Designing a nanobody against an antirepressor C-terminal domain protein

The target is an antirepressor protein C-terminal domain-containing protein from a termite gut metagenome: METGITLQQMDALKCAIGYRPYRVENGIHVSTRNWCGYRQEMPFWEDLVVKGYATKRLHRLFNETVYSLSESGIKYLENVLSVKIKIS

The starting nanobody, numbered sequentially like the target, is: DVQLVESGGGLVQAGGSLRVSCAASGRTISTYHIGWFRQAPGKEREFVAAIIWDTGRTYYADSVKGRFTISRDSAKNTVYLQMNSLKPEDTAVYYCAAARAISIDYLVRPEKQNYWGQGTQVTVSS

A model of the two together, with the target as the first chain:
């Protein structure tokens, strides 16, 4: 197990891209989003940002902190899950 | 190859309620997020509400928060917009739309929607 992040953080990365094992075809998961929004900053996502696995921004219309996987975060998931991830 | 068909529009008195439906079909429909937009006469099409297909997370324009509720029935591939406490300014053609929302901004931008329904008229009388 990677010593850099928790299981909660792993689940958060998967959720942000809508990861579903049954959508993997020929080793590729096509994700139709790369974000998850919260009404406030979330400590477990903030840690992912510090580690370079995620980015954040304030979405003013919805008044949410929106987190997205960075390129490094995507590659981290690809390695752990043994799949290629396409954001499309 | 995605088709969206709205229904349930009509005339209702201010303070009343109405529910509109969006029947979605097409073999790739599960890769799209569904939302509602509306267009009043002489105005641009504006965002009303959206639902994230796999999580069920919902988003609303400020003008409708607390009054409108978006929901879905996954078995029927149908998205609903329950409109309560209706006001004359809610009068518009209501459109269902589908988009791949790679960014959250896509939920609210009419030009980012990939498919549109034909629209259903909602008229709120005083």
């Amino acid at each position: 197990m990677e010593t850099g992040i928790t299981l909660q953080q792993m689940d958060a990365l998967k959720c942000a891209i809508g990861y579903r094992p049954y959508r993997v075809e020929n080793g590729i998961h096509v994700s139709t989003r790369n974000w998850c929004g919260y009404r406030q900053e979330m400590p477990f996502w903030e840690d992912l940002v510090v580690k370079g696995y995620a980015t954040k921004r304030l979405h003013r219309l919805f008044n949410e902190t929106v987190y997205s996987l960075s390129e490094s975060g995507i590659k981290y998931l690809e390695n752990v899950l043994s799949v290629k991830i396409k954001i499309s | 190859d995605v088709q969206l068909v709205e229904s349930g529009g009509g005339l209702v008195q201010a303070g009343g309620s109405l529910r509109v439906s969006c029947a979605a079909s097409g073999r790739t429909i599960s890769t799209y997020h569904i939302g509602w937009f509306r267009q009043a006469p002489g105005k641009e099409r504006e965002f009303v509400a959206a639902i994230i297909w796999d999580t069920g997370r919902t988003y609303y324009a400020d003008s409708v928060k607390g009054r409108f509720t978006i929901s879905r029935d996954s078995a029927k591939n149908t998205v609903y917009l329950q409109m309560n406490s209706l006001k004359p300014e809610d009068t518009a053609v209501y459109y269902c739309a589908a988009a791949r929302a790679i960014s959250i901004d896509y939920l609210v931008r009419p030009e980012k929607q990939n498919y549109w329904g034909q629209g259903t008229q909602v008229t709120v009388s005083s």

All structures and outcomes here are computed predictions, untested by experiment.

What happens with valine in place of the binder's Arg57, a CDR2 residue that hydrogen-bonds to the target's Gly37 backbone and forms a salt bridge with Glu64? The modelled interaction stays about the same. Valine makes no lasting contact, so those polar links appear dispensable. The starting design remains the running best.

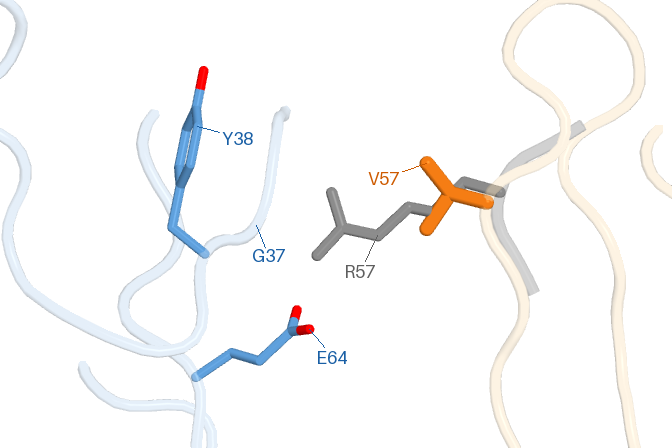
Valine (orange, new) replaces the binder's Arg57 (gray, old) near target Gly37, Tyr38 and Glu64 (blue). Throughout, dashed lines are the polar contacts of just the one model drawn; the description keeps to bonds found in a majority of the models.

How does a candidate fare with isoleucine in place of Thr55, alanine in place of Thr58 and glycine in place of Ala101? In CDR2, Thr55 grazes the target's Cys15 and Arg33, while Thr58 has no regular partner; in CDR3, Ala101's backbone hydrogen-bonds to target Trp35. The modelled interaction gets weaker. Ile55 only brushes target Arg20 and Arg33, Ala58 stays clear, and Gly101 loses the Trp35 bond. That loss may matter, but the edits cannot be judged separately.

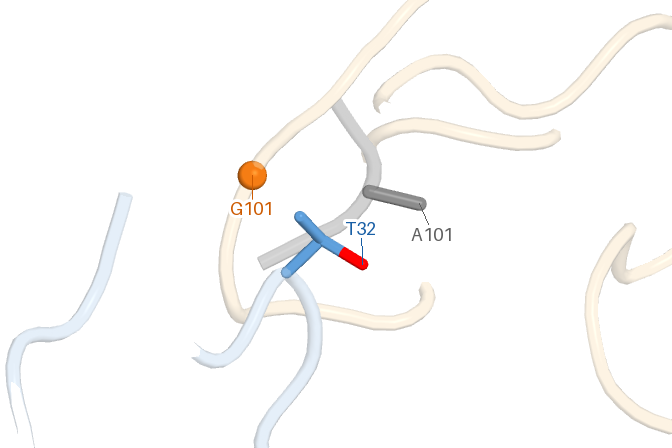
Glycine replaces Ala101 near target Thr32, with the old binder overlaid on the new pose.

What about leucine in place of Ile104, which packs from CDR3 against the target's Trp35, His59, Phe62 and Val66? This weakens the modelled interaction. Leucine keeps the aromatic neighbours but loses Val66. It is an isomer of isoleucine, so branching and shape probably matter here.

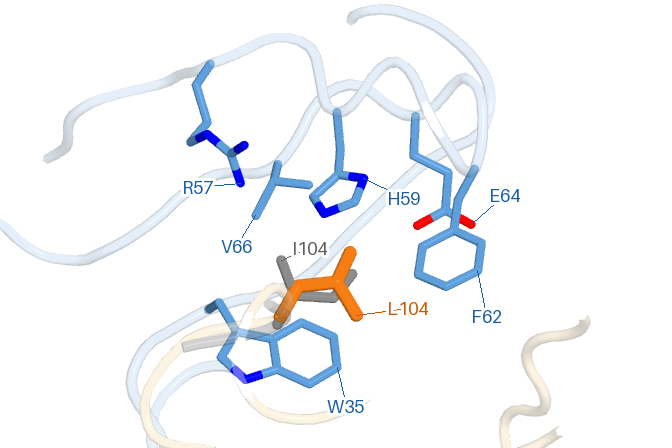
Leucine replaces Ile104 among target Trp35, His59, Phe62 and Val66.

And tryptophan in place of Ile104, in that same hydrophobic cluster? The modelled interaction becomes far weaker, and the binder cannot be placed reliably. The large indole ring likely overfills a site that fits isoleucine closely.

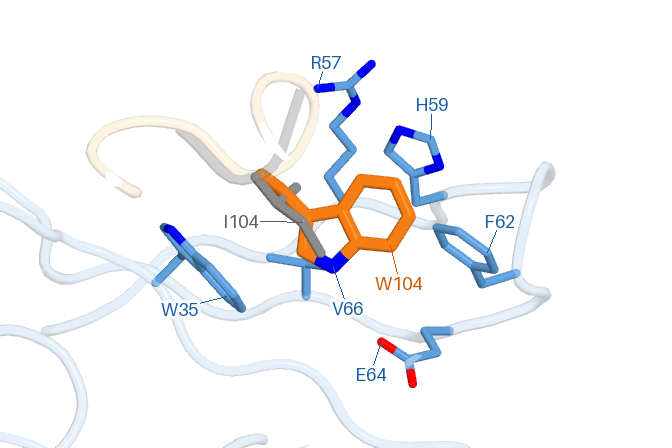
Tryptophan replaces Ile104, drawn with target Trp35, His59, Phe62 and Val66.

What comes of leucine in place of Thr55, with its faint touch on the target's Cys15 and Arg33? The modelled interaction gets stronger, making this the running best. Leucine packs against both, probably because its longer nonpolar side chain reaches the cysteine and the arginine's hydrocarbon stem. Elsewhere, the binder's Thr31 settles against target Arg23, while Ser30 loses its backbone bond to that arginine and the binder's Arg57 loses its salt bridge.

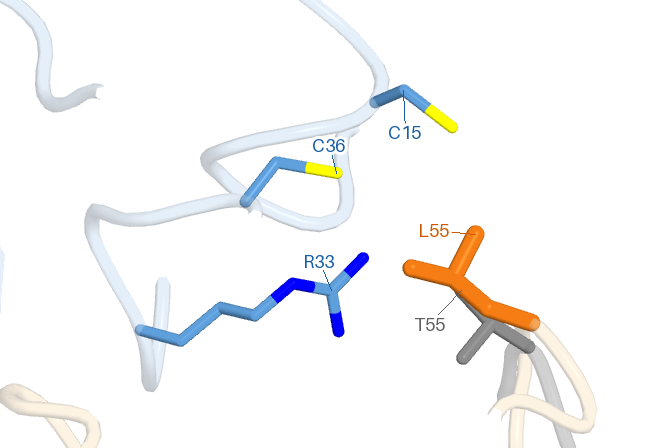
Leucine replaces Thr55 beside target Cys15, Arg33 and Cys36.

With Leu55 carried forward, what follows from tyrosine in place of Thr31, a CDR1 residue resting on the target's Arg23 and bonding through its backbone to Thr32? There is little change in the modelled interaction, and the edit is set aside. Tyrosine adds packing on Thr32 and Ser30 regains its backbone bond, but the binder's His33 slips off target Arg33. The gains and the loss may cancel.

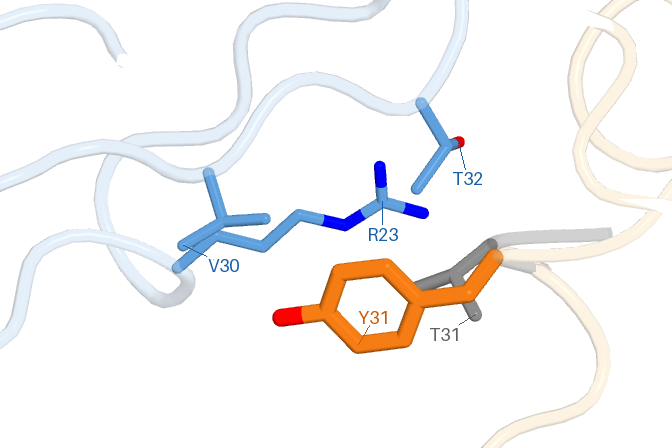
Tyrosine replaces Thr31 near target Arg23, Val30 and Thr32.

Consider CDR3's Asp105, which forms a salt bridge with the target's Arg57 and a hydrogen bond with His59: what does tyrosine in its place do? The modelled interaction weakens sharply. The ring lies against both residues and tyrosine bonds to the target's Leu58 backbone, but the charge pairing is gone, as is the binder's Asp54 bridge to target Arg20. Packing seems a poor substitute for charge here.

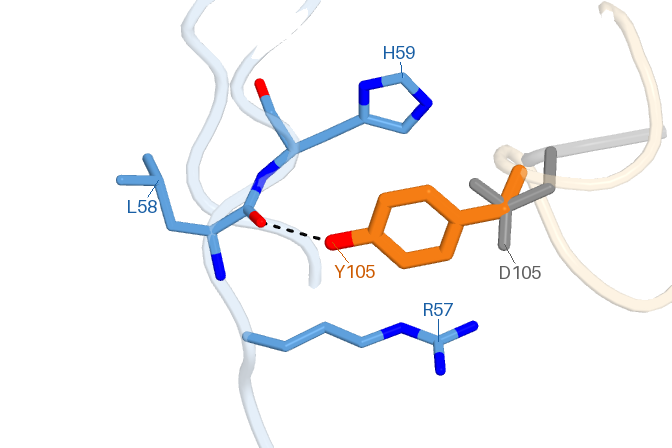
Tyrosine replaces Asp105 beside target Arg57, Leu58 and His59.

What if we combine leucine in place of Ser30, serine in place of Thr31 and aspartate in place of Ile102? The first two residues contact the target's Arg23, while Ile102 in CDR3 pairs backbone to backbone with target Thr32 and Asn34 and packs on Ile87 and Ser88. A much weaker modelled interaction results. Leu30 merely skims target Tyr22, and Ser31 bonds to Arg23 and Thr32. Asp102 lies against Arg33, giving up Asn34, Ile87 and Ser88. Disturbed backbone pairing is a plausible cause, though no edit is isolated.

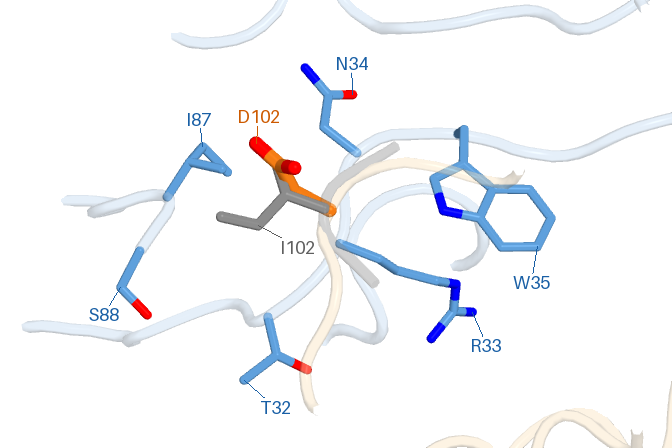
Aspartate replaces Ile102 near target Thr32, Arg33, Asn34, Ile87 and Ser88.

Now, what of glutamine in place of Leu55, which nestles against the target's Cys15 and Arg33? The modelled interaction is weaker. Glutamine keeps both contacts and even bonds to the Cys15 backbone, though the binder's His33 leaves Arg33. The new bond may not repay the cost of stripping water from a polar amide.

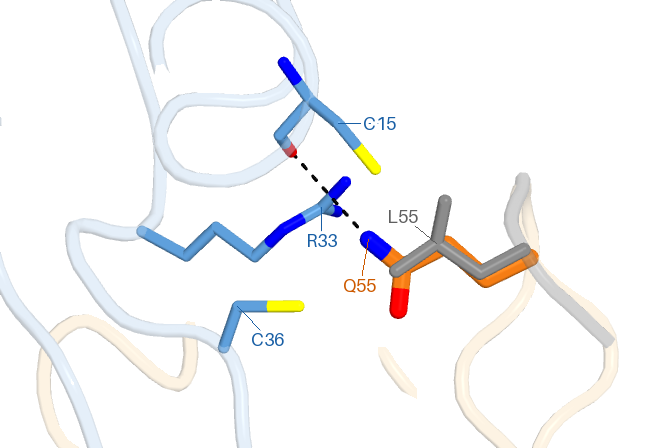
Glutamine replaces Leu55 near target Cys15, Arg33 and Cys36.

How about tyrosine in place of Leu55, facing that same pair? Again the modelled interaction weakens. Tyrosine holds Arg33 but misses Cys15, and the binder's Thr31 and His33 lose their contacts. The spot seems to suit leucine's size and nonpolar shape better than a rigid ring.

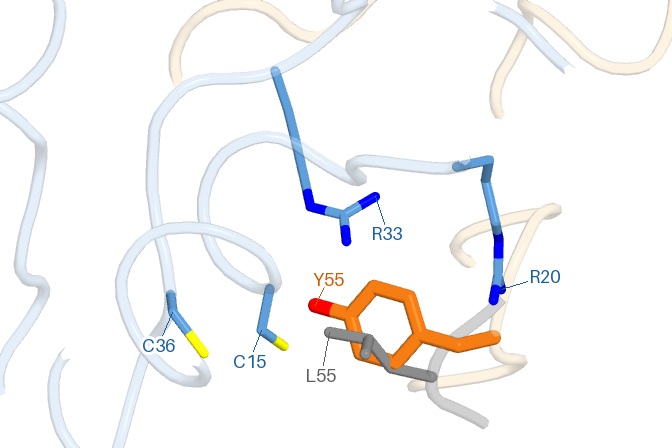
Tyrosine replaces Leu55 near target Cys15, Arg20, Arg33 and Cys36.

What is the effect of glycine in place of Asp54, the CDR2 acid bridging the target's Arg20 and Arg33? The candidate has a weaker modelled interaction. Glycine hardly reaches Arg20, and although the binder's Trp53 gains a backbone bond to Arg33, its Thr31 and His33 lose their hold. The arginines probably need a counter-charge.

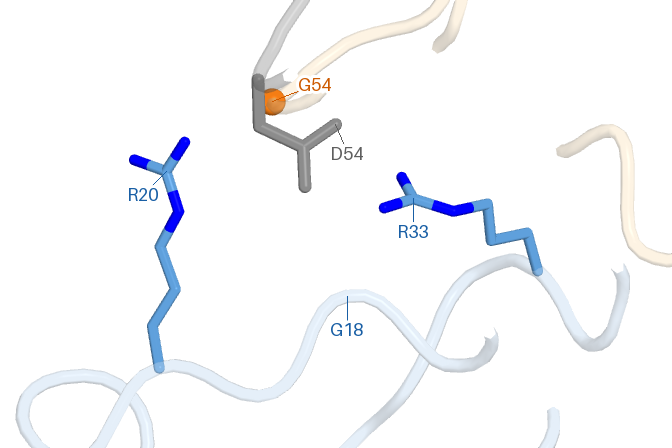
Glycine replaces Asp54 near target Gly18, Arg20 and Arg33.

Where does phenylalanine in place of Ile52, a CDR2 residue leaning on the target's Trp35, take us? The modelled interaction gets weaker. The ring keeps Trp35 and reaches Arg33, while the binder's His33 loses its packing there. Extra bulk may simply crowd out a neighbour.

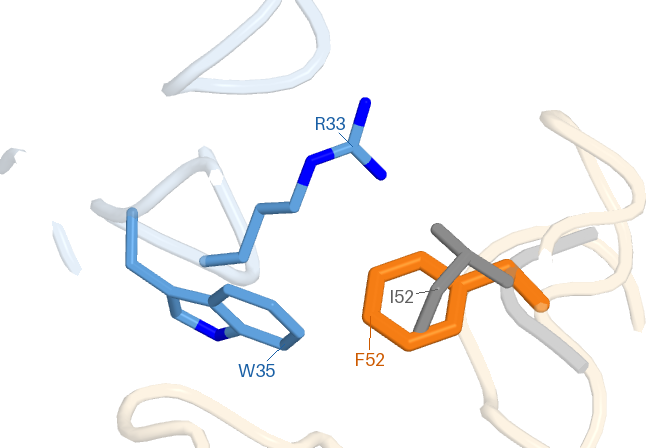
Phenylalanine replaces Ile52 beside target Arg33 and Trp35.

What happens with tyrosine in place of Thr31, isoleucine in place of Ser103 and threonine in place of Val108 together? Thr31 meets the target's Arg23 and Thr32; in CDR3, Ser103 brushes target Trp35 and Arg57, and Val108 packs on Leu61 and Phe62. The modelled interaction strengthens, and all three edits enter the running best. Tyr31 adds packing on Thr32, Ile103 only grazes Trp35, and Thr108 keeps valine's partners. The binder's Arg57 recovers its salt bridge and Arg100 bonds to the target's Ser88 backbone, though Asp105 loses its bond to His59. Since Tyr31 alone made no clear difference, the gain probably involves the CDR3 edits or the combination.

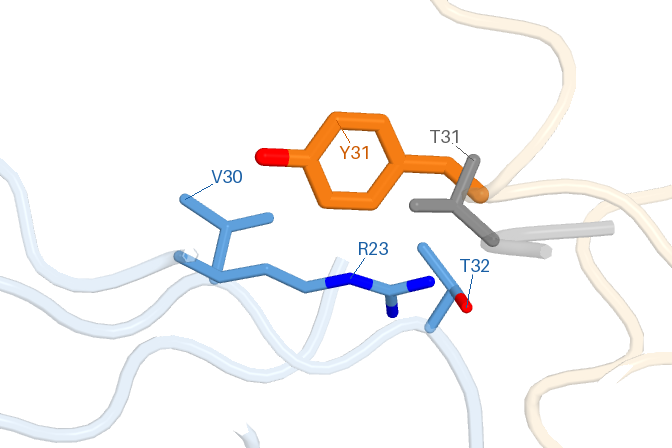
Tyrosine replaces Thr31, one of this candidate's edits, near target Arg23, Val30 and Thr32.

On this background, what does glutamate in place of Ser30, whose backbone bonds to the target's Arg23, do? The modelled interaction holds about level, so serine stays. Glutamate keeps that bond and both packs on and hydrogen-bonds to target Tyr22. Contacts at this edge apparently add little.

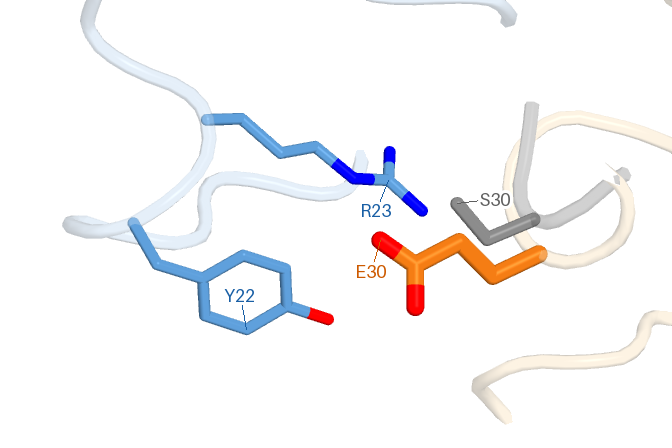
Glutamate replaces Ser30 beside target Tyr22 and Arg23.

What about leucine in place of the binder's His33, a CDR1 residue now only lightly touching the target's Thr32 and Arg33? The modelled interaction gets much weaker. Leucine finds no stable partner, and the binder's Tyr31 and Arg100 both stop packing on Thr32, although Ile102 gains contacts with target Trp35. Histidine may support the surrounding loops, since its own contacts cannot explain so large a drop.

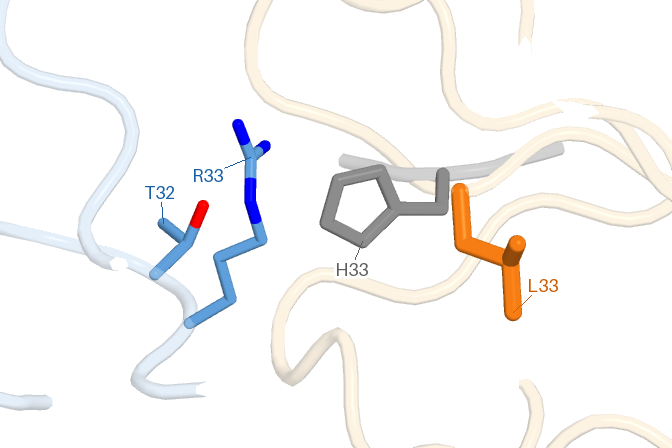
Leucine replaces the binder's His33 near target Thr32 and Arg33.

And glycine in place of Ala99, which sits early in CDR3 with no persistent target contact? A stronger modelled interaction makes this the running best. Glycine stays clear of the target too, and the binder's Arg100 loses its bond to Ser88, so the contacts offer no explanation. Perhaps glycine lets the loop settle more comfortably.

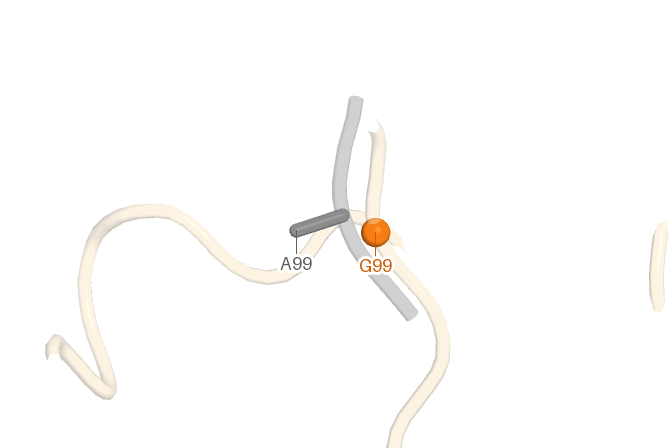
Glycine replaces Ala99, with no target residue close enough to draw.

With Gly99 kept, how does isoleucine do in place of Tyr31, which packs on the target's Arg23 and Thr32? The modelled interaction is essentially unchanged, and tyrosine stays. Isoleucine keeps that packing and the backbone bond to Thr32, while the binder's Thr108 loses target Leu61. An aromatic ring seems unnecessary at position 31.

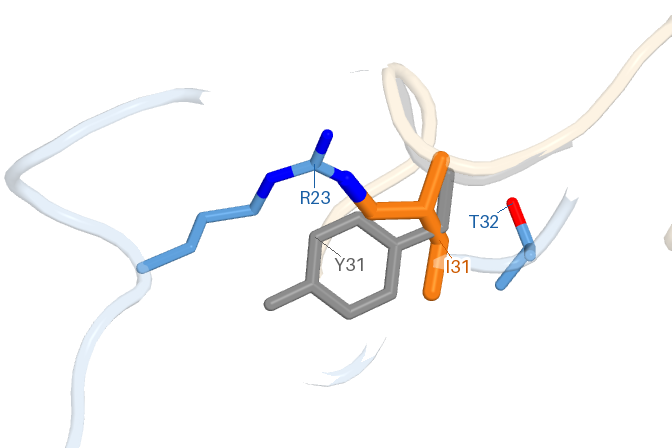
Isoleucine replaces Tyr31 beside target Arg23 and Thr32.

What results from leucine in place of Asp105, still salt-bridged to the target's Arg57? The modelled interaction is far weaker. Leucine packs on target His59 but offers the arginine no charge. As with tyrosine, losing the acid is the likely cause.

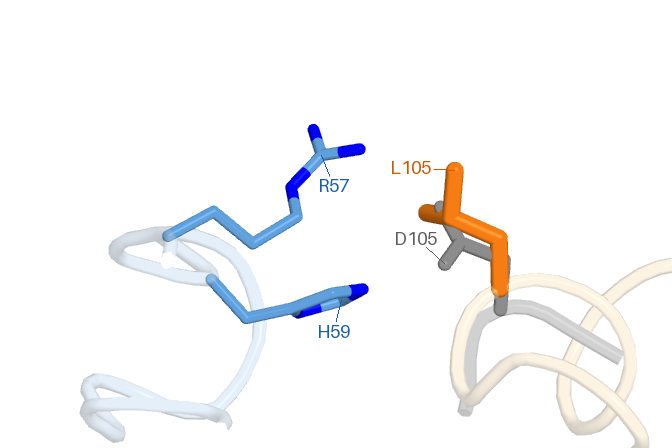
Leucine replaces Asp105 near target Arg57 and His59.

The best design overall carries Tyr31, Leu55, Gly99, Ile103 and Thr108. Its interface is confidently predicted, and its modelled interaction is far stronger than at the start. Its sequence is: DVQLVESGGGLVQAGGSLRVSCAASGRTISYYHIGWFRQAPGKEREFVAAIIWDLGRTYYADSVKGRFTISRDSAKNTVYLQMNSLKPEDTAVYYCAAGRAIIIDYLTRPEKQNYWGQGTQVTVSS

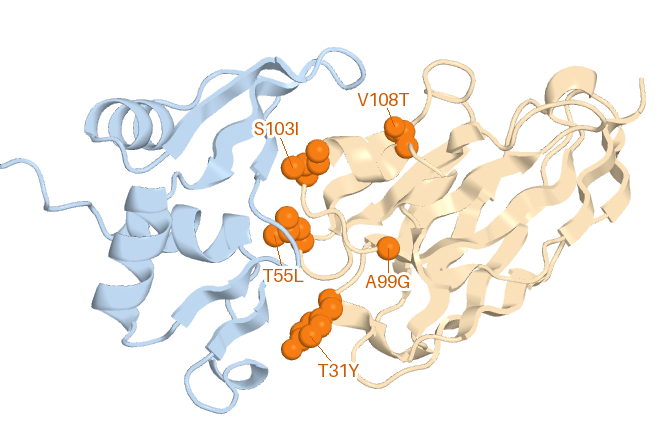
The final complex shows the target in pale blue, the binder in pale orange and the changed side chains as orange spheres.

So what does this target want? The predictions favor a closely fitted hydrophobic core, with the binder's Ile104 among target Trp35, His59, Phe62 and Val66, flanked by the binder's Phe47, Ile52, Tyr59 and Leu107. They favor acids facing the target's arginines: Asp105 for Arg57, and Asp54 for Arg20 and Arg33. They also favor keeping the backbone bonds from the binder's Ala101 and Ile102 to target Thr32, Asn34 and Trp35, with leucine at binder position 55 against Arg33, histidine at 33 and glycine at 99.

Binder positions 30, 31 and 57 tolerate the single edits tried. What the predictions discourage is removing either acid, placing large rings at 52, 55 or 104, and assuming that an extra contact means a better design, or that a residue with little contact is free to change.